The starting design was an 86-residue, three-helix minibinder that laid its first helix across the nucleoside diphosphate kinase regulator, with its third helix touching alongside.

Target sequence: MERKPNITLSSLDLDRIESLLEKNNSQFPGRDALEAELDRADVLDPAEIPANVVTMNSTVRFTILEIAKTNTLTLVYPKDMDGSTDKVSIFAPVGIALLGLSVGDEFKMPSPTGQVTVRVDAIEFQPESAGELHR

Starting design: SAKRIQAWLQLQGVQAGLAVAANEGVISEEEAEEIFQELKRLLEEAKSVEELEEVEKELRRVMREYQKRKEEKRKEAEEEEGEENN

Co-folded model of the target and the binder:
Amino acid sequence: MERKPNITLSSLDLDRIESLLEKNNSQFPGRDALEAELDRADVLDPAEIPANVVTMNSTVRFTILEIAKTNTLTLVYPKDMDGSTDKVSIFAPVGIALLGLSVGDEFKMPSPTGQVTVRVDAIEFQPESAGELHR
Amino acid sequence: SAKRIQAWLQLQGVQAGLAVAANEGVISEEEAEEIFQELKRLLEEAKSVEELEEVEKELRRVMREYQKRKEEKRKEAEEEEGEENN
């Protein structure tokens, strides 16, 4: 089976991302992929989102297996990018790939040294679990 | 190397940010593509951890520059409102 599982997405994140895409005609490289993921996502109310799911504004720890390198990034909307090395935009390919994954999930992505495998290790902060949905 | 992959992740974010900046009229699409290709070339040419750190600094500088241009564009709109007395 080559088709990956549906991502899990809160209705709030879906509404916000769809609104962002409607207001921006940006042709960033992953736009079509993001739209496809949104169309087939399993959508839940924010209160029902499992704590182990990557959502917008979540802080995610992940490992790039081939080099055993652990990274911690916060998945943010483009307006919240500020040059920090600990944030990743939802419009970036790695951001698109992380959205809606669960702890333990893996995905492959190209890199300058060849294809790498990324494993989600932990959600260090999730707005839904922390009750900070106003973000 | 780990540093090269880290810089590559940041370059993805900059590419997305330049696309947004072009959509907002802060730069042209041609300008955004030229800036991205230059940053990509710098990353590809870097051969040491120190050079990769300099690439990362340049990536942050570019994003801050376009954030500044967005703010200046907003301030110019406010000044034009004040000049509407003309």
């Amino acid at each position: 089976m080559e088709r990956k599982p549906n991502i899990t997405l809160s209705s709030l994140d879906l509404d916000r991302i769809e609104s962002l895409l409607e207001k921006n005609n940006s042709q960033f490289p992953g736009r079509d992929a993001l739209e496809a993921e949104l169309d087939r996502a399993d959508v839940l109310d924010p209160a029902e989102i499992p704590a182990n799911v990557v959502t917008m504004n979540s802080t995610v720890r992940f490992t790039i297996l081939e080099i055993a390198k652990t990274n911690t990034l916060t998945l943010v909307y483009p307006k919240d990018m500020d040059g920090s090395t600990d944030k990743v935009s939802i419009f970036a390919p790695v951001g698109i790939a992380l959205l809606g994954l669960s702890v333990g999930d893996e995905f492959k992505m190209p890199s300058p040294t060849g294809q790498v495998t990324v494993r989600v290790d932990a959600i260090e902060f999730q707005p839904e679990s922390a009750g900070e949905l106003h973000r | 190397s780990a540093k090269r992959i880290q810089a590559w992740l940041q370059l993805q974010g900059v590419q997305a940010g330049l696309a947004v900046a072009a959509n907002e009229g802060v730069i042209s699409e041609e300008e955004a593509e030229e800036i991205f290709q230059e940053l990509k070339r710098l990353l590809e040419e870097a051969k040491s951890v120190e050079e990769l750190e300099e690439v990362e600094k340049e990536l942050r500088r570019v994003m801050r520059e376009y954030q500044k241009r967005k703010e200046e564009k907003r301030k110019e709109a406010e000044e034009e409102e004040g000049e509407e007395n003309n």

All structures and binding outcomes here are computed predictions, not measurements.

Near the start of helix 1, the binder's I5 rested against the target's I64 and I67, and its R4 and W8 against target P112. Further along, binder A16 and V20 covered target F91, and binder N23 reached the target's N24–S26 loop. From helix 3, binder Q67 hydrogen-bonded to the backbone of target M81.

The first step combined the binder mutations Q15→F and A16→L in mid-helix 1, where the old residues touched target P29 and F91, respectively. The pair was predicted to make the binder less potent than the starting design and was dropped. No reliable pose emerged, so crowding by the larger side chains is only a guess.

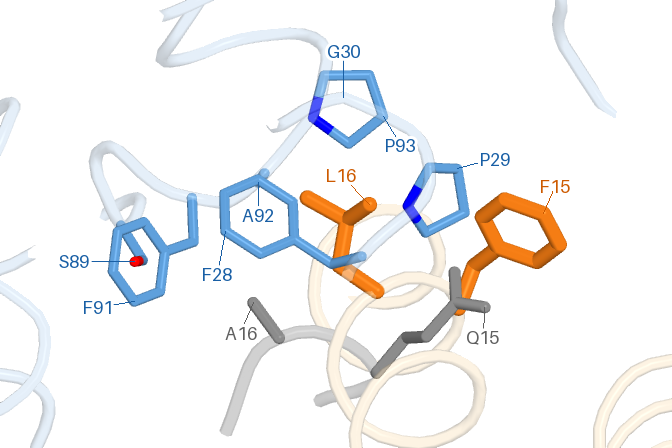
A16→L and Q15→F near target P29 and F91, with old side chains gray, new ones orange and target residues blue. Throughout, dashed lines are the polar contacts of just the one model drawn; some don't hold up in repeat predictions, and the text doesn't count them.

Step 2 tried W8→Y and A16→E. The tryptophan had lain against target S111 and P112, and the alanine against F91. This binder was likely looser than the running best and could not be placed with confidence. A smaller ring on the proline or a charge beside the phenylalanine could each have been responsible.

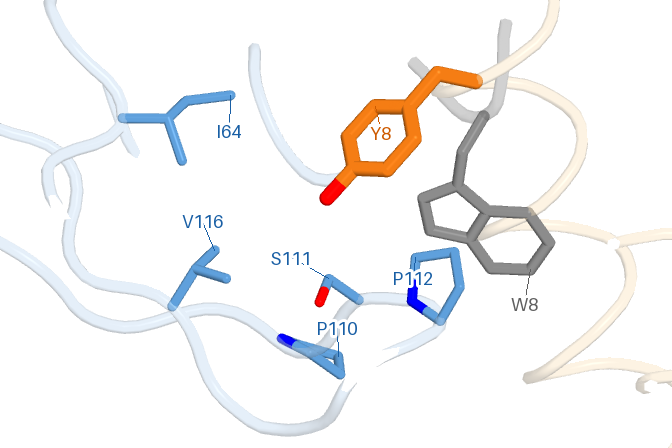
W8→Y beside target P110, S111 and P112.

Step 3 made Q6→E, G13→N and A19→S along helix 1. Q6 and G13 had only grazed target K69 and A92, respectively, while A19 sat on target F28. Against the running best, the trio likely won on binding, and it was carried forward. E6 formed a salt bridge with target K69, and S19 stayed on F28. N13 met target M81 and V88 and hydrogen-bonded to the backbone of K87 and S89, although binder R60 left target T85. Both the charge pair and an amide reaching backbone that glycine could not were plausible contributors.

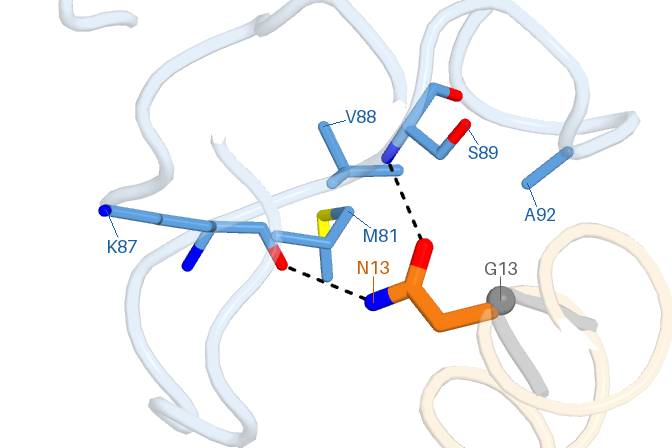
G13→N among target M81, K87, V88 and S89.

Step 4 introduced S1→E at the binder's tip, which brushed target T113, and E6→R at the salt bridge to target K69. Predicted affinity fell, and the running best stood. E1 remained marginal, while R6 traded the salt bridge for a hydrogen bond to target T85. Placing a positive charge near the lysine was the likelier cost.

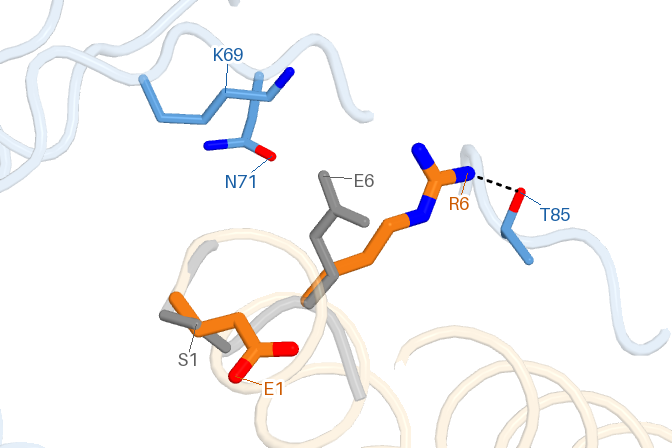
E6→R and S1→E with target K69, N71 and T85.

Step 5 paired Q12→L with Q15→R. Q12 had touched target P93 and V94, bonding to the latter's backbone, and Q15 had lain on target P29. Modelled affinity was higher than for the running best, so both were kept. L12 held P93 without the hydrogen bond, and R15 stayed on P29. Target M109 passed from binder W8 to L9, and binder R60 regained target T85, while binder W8 and N23 lost links to target P110 and N25. Leucine may have suited the nonpolar proline ring better, though its effect was not isolated.

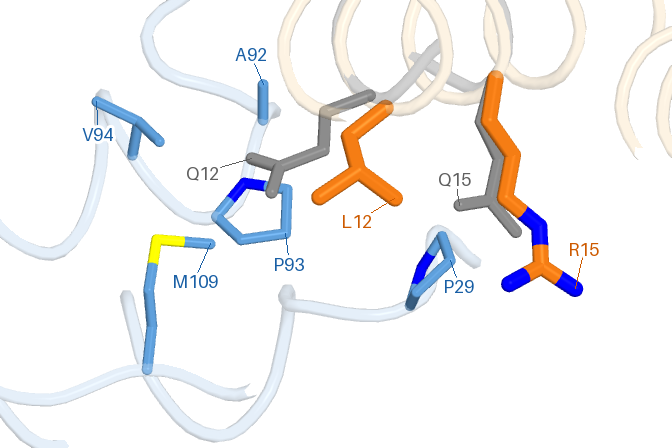
Q12→L and Q15→R near target P29, P93, V94 and M109.

Step 6 brought E6→Q, N13→Q and M63→Y. E6 had paired with target K69, N13 had bonded to the target backbone at K87 and S89, and M63 on helix 3 had touched target M81 and G83. In the model, the set strongly disfavored complex formation and was discarded. The salt bridge vanished, Q13 kept the K87 bond but not the S89 one, and Y63 touched what methionine had. The lost charge and an overlong amide probably outweighed backbone bonds gained by binder W8 and N23.

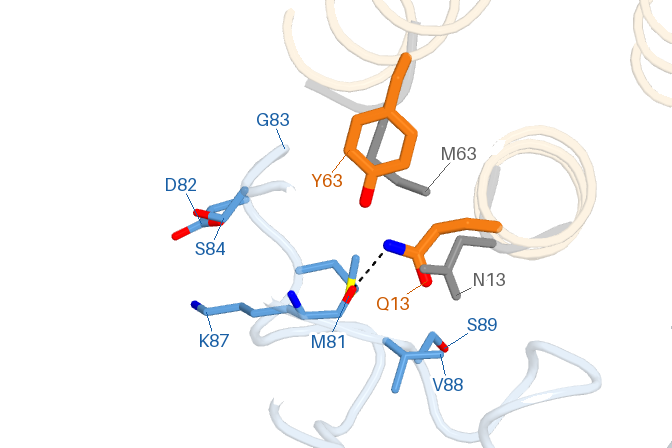
N13→Q and M63→Y with target M81, G83, K87 and S89.

Step 7 changed helix 3 through R60→E, which lay against target T85, and E81→S, which had no lasting contact. The binder was predicted to be about as potent as the running best, and neither was adopted. E60 still rested on T85, suggesting that this contact did not depend on a positive charge.

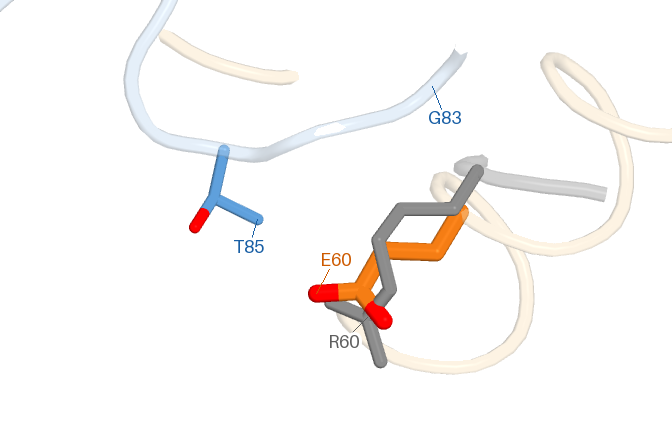
R60→E beside target G83 and T85.

Step 8 made R15→V and S19→Y, at residues resting on target P29 and F28, respectively. The binder was likely far looser than the running best. V15 hardly reached P29, while Y19 spread over both F28 and P29. Short, branched valine is a poor helix former, and tyrosine may have been too bulky for this loop.

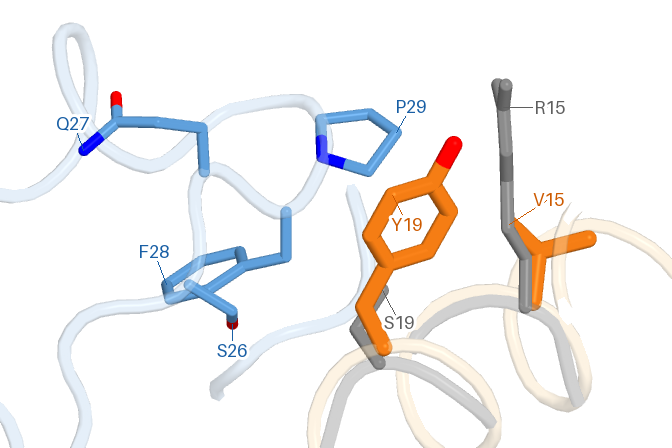
S19→Y and R15→V along the target loop from S26 to P29.

Step 9 combined G17→T in helix 1 with E71→K and E79→A in helix 3, none of which had steadily touched the target. The set likely beat the running best on binding and was retained. The new residues also stayed off the interface, but binder N23 recovered its backbone bond to target N25, and binder M63 reached target D82. Direct contacts did not explain the gain; altered helix packing or overall charge might have.

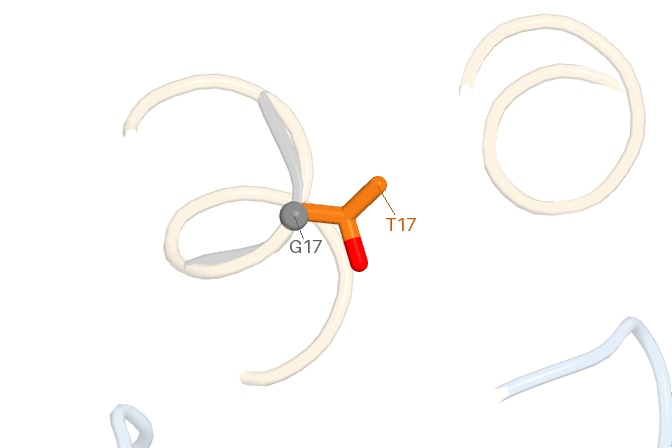
G17→T, with no target residue close enough to be drawn.

Step 10 tried Q10→L and R60→K around target T85, which Q10 skimmed and R60 leaned on. Computed affinity dropped, and the pair was set aside. L10 and K60 made much the same contacts as before, leaving the loss unexplained.

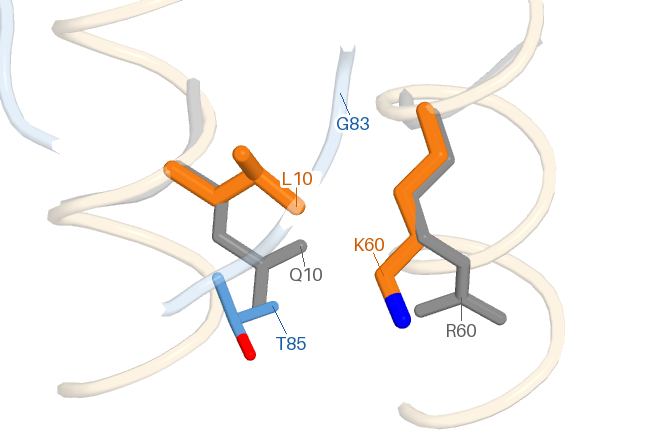
R60→K and Q10→L near target G83 and T85.

Step 11 joined W8→V to R64→H. W8 had covered target S111 and P112 and bonded to the P110 backbone, while R64 touched target G83. Expected affinity was far lower than for the running best, and no dependable pose was found. Valine has neither the broad face nor the hydrogen-bond donor of the indole ring, making it the main suspect, although H64 may have contributed.

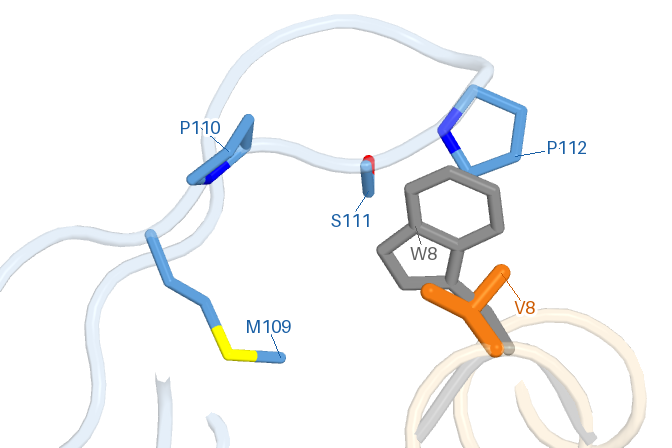
W8→V against target M109, P110, S111 and P112.

Step 12 made L12→M, R60→K and Q67→F. The first two had touched target P93 and T85, and Q67 had bonded to the target backbone at P78 and M81. The set was predicted to disfavor complex formation and was not kept. M12 and K60 retained their partners, while F67 lay on target M81, D82 and G83 without hydrogen bonds. Binder N13 and M63 both lost target M81, so the ring may have disturbed its neighbors as well as removing a polar anchor.

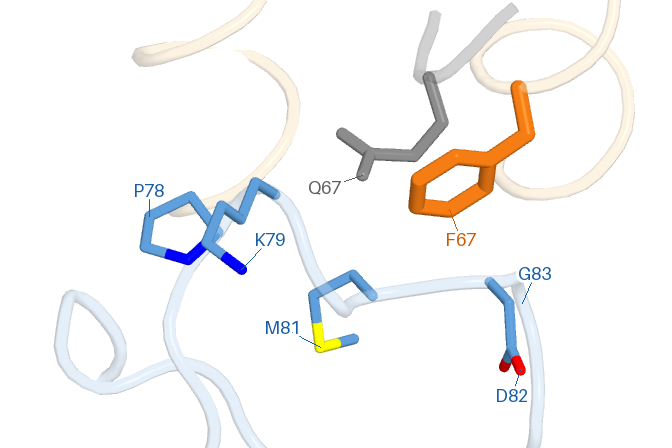
Q67→F beside target P78, M81, D82 and G83.

Step 13 introduced W8→D, R15→Y and A16→F, where the old residues met the target's P110–P112 stretch, P29, and F91 and A92, respectively. The binder was predicted to be far less potent than the running best. Its placement was uncertain, but stripping the ring from position 8 and forcing one into position 16 were both plausible causes.

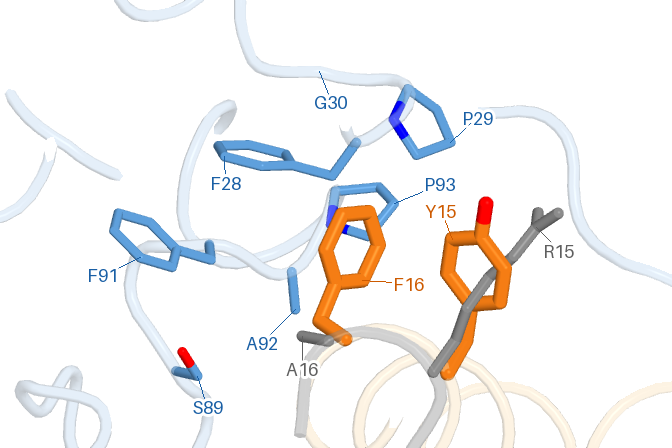
A16→F and R15→Y near target P29, F91 and A92.

Step 14 paired V20→T, on target P78 and F91, with L43→H in helix 2, which had no stable contact. The binder was likely tighter than the running best and replaced it. T20 kept both partners, H43 reached target P112, and binder N23 shifted from target N24 and N25 to Q27, bonding to its backbone. Threonine keeps valine's shape while adding a hydroxyl, which may have suited this polar edge, but the histidine contact could equally have helped.

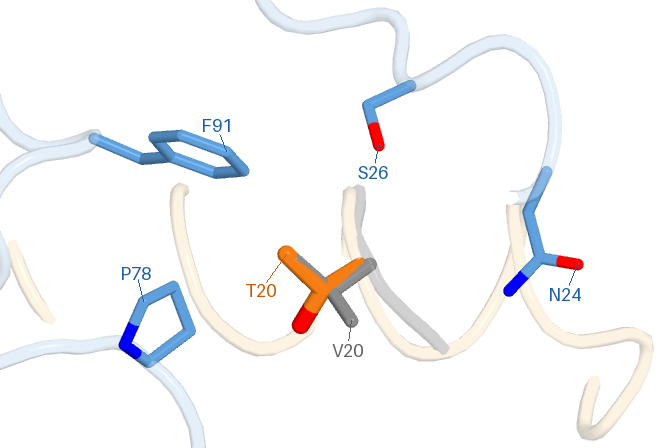
V20→T among target N24, S26, P78 and F91.

Step 15 tried S28→T, in a binder loop off the interface, and R64→K, against target G83. The pair likely tied with the running best on binding and was not adopted. K64 still touched G83, so one long basic side chain apparently served as well as the other.

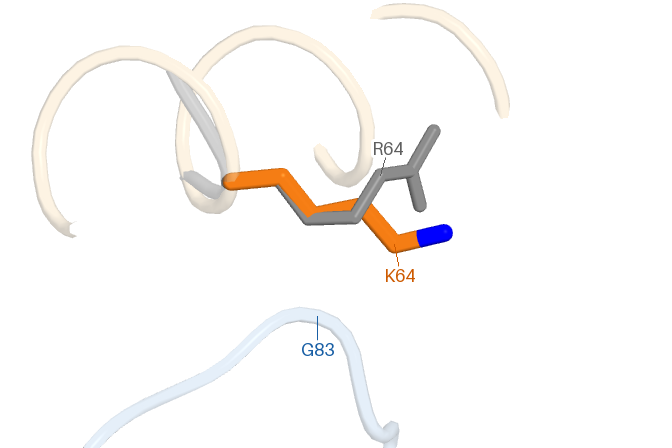
R64→K beside target G83.

Step 16 combined R60→E with K70→L. R60 had rested on target G83 and T85, and K70 had just reached target P78. Predicted affinity held steady, and the running best stayed. E60 kept only T85, and L70 had no steady partner. Gains elsewhere, such as binder R74 on target K79, may have offset losses such as binder T20 leaving target F91.

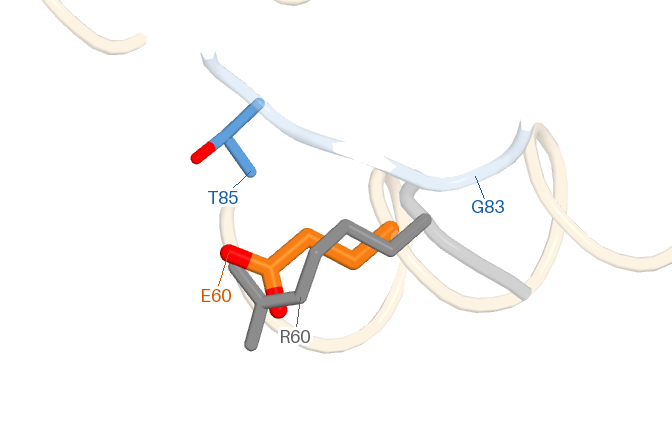
R60→E with target G83 and T85.

Step 17 made T20→V, over target P78 and F91, and Q67→A, at the backbone bonds to target P78 and M81. Modelled affinity was lower than for the running best. V20 kept its partners, but A67 fell out of contact, and binder N23 slipped from target Q27 back toward N24. Losing the glutamine's bonds was a likely cause, consistent with step 12, though the reversion could have shared the blame.

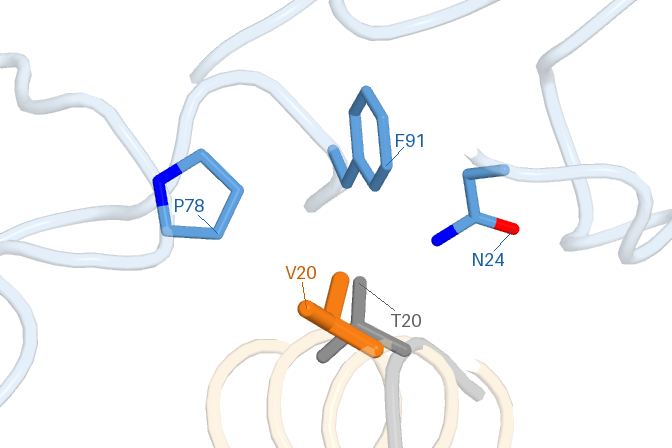
T20→V near target N24, P78 and F91.

Step 18 put E29→A, a helix 2 position with no regular contact, together with R64→K at target G83. Predicted complex formation was essentially unaffected, and neither was kept. A29 stayed clear of the target and K64 held G83, again suggesting that lysine was tolerated there.

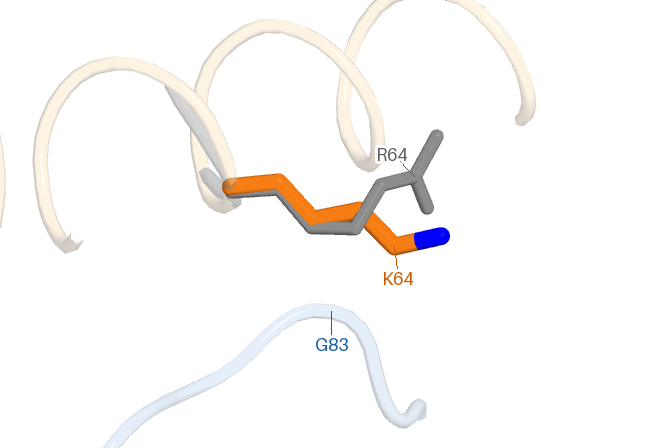
R64→K next to target G83.

The best design overall came from step 14 and was predicted to bind far better than the start. It carried Q6→E, Q12→L, G13→N, Q15→R, G17→T, A19→S, V20→T, L43→H, E71→K and E79→A.

Final design: SAKRIEAWLQLLNVRATLSTAANEGVISEEEAEEIFQELKRLHEEAKSVEELEEVEKELRRVMREYQKRKKEKRKEAEAEEGEENN

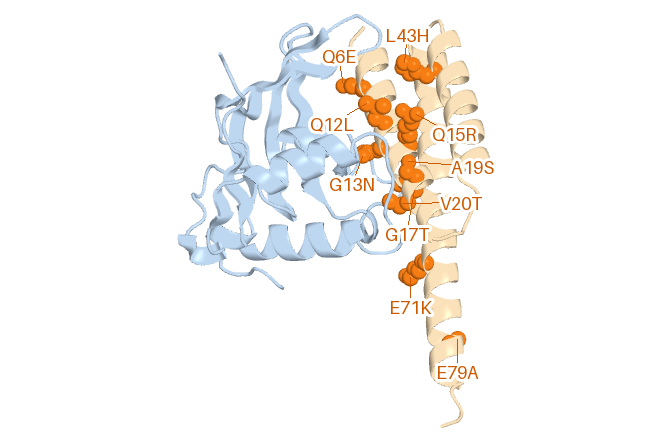
The final complex, with the target pale blue, the binder pale orange and side chains that differ from the start as orange spheres.

The predictions favored a binder whose first helix carries the interface, although mutations always came in groups and each preference is therefore an inference. They pointed to tryptophan at 8 against the target's M109–P112 stretch, glutamate at 6 facing target K69, and asparagine at 13 for the target backbone at K87 and S89. Leucine at 12 and arginine at 15 suited target P93 and P29, while compact residues at 16, 19 and 20 fitted against target F91 and F28. Beyond that helix, they favored glutamine at 67 for the target backbone at P78 and M81, and possibly histidine at 43 by target P112. Binder position 60 tolerated glutamate, and 64 lysine. The mutations to avoid were those that shrank W8, enlarged A16, removed the acid at 6, lengthened N13, combined a short residue at 15 with a bulky one at 19, or took the amide from Q67.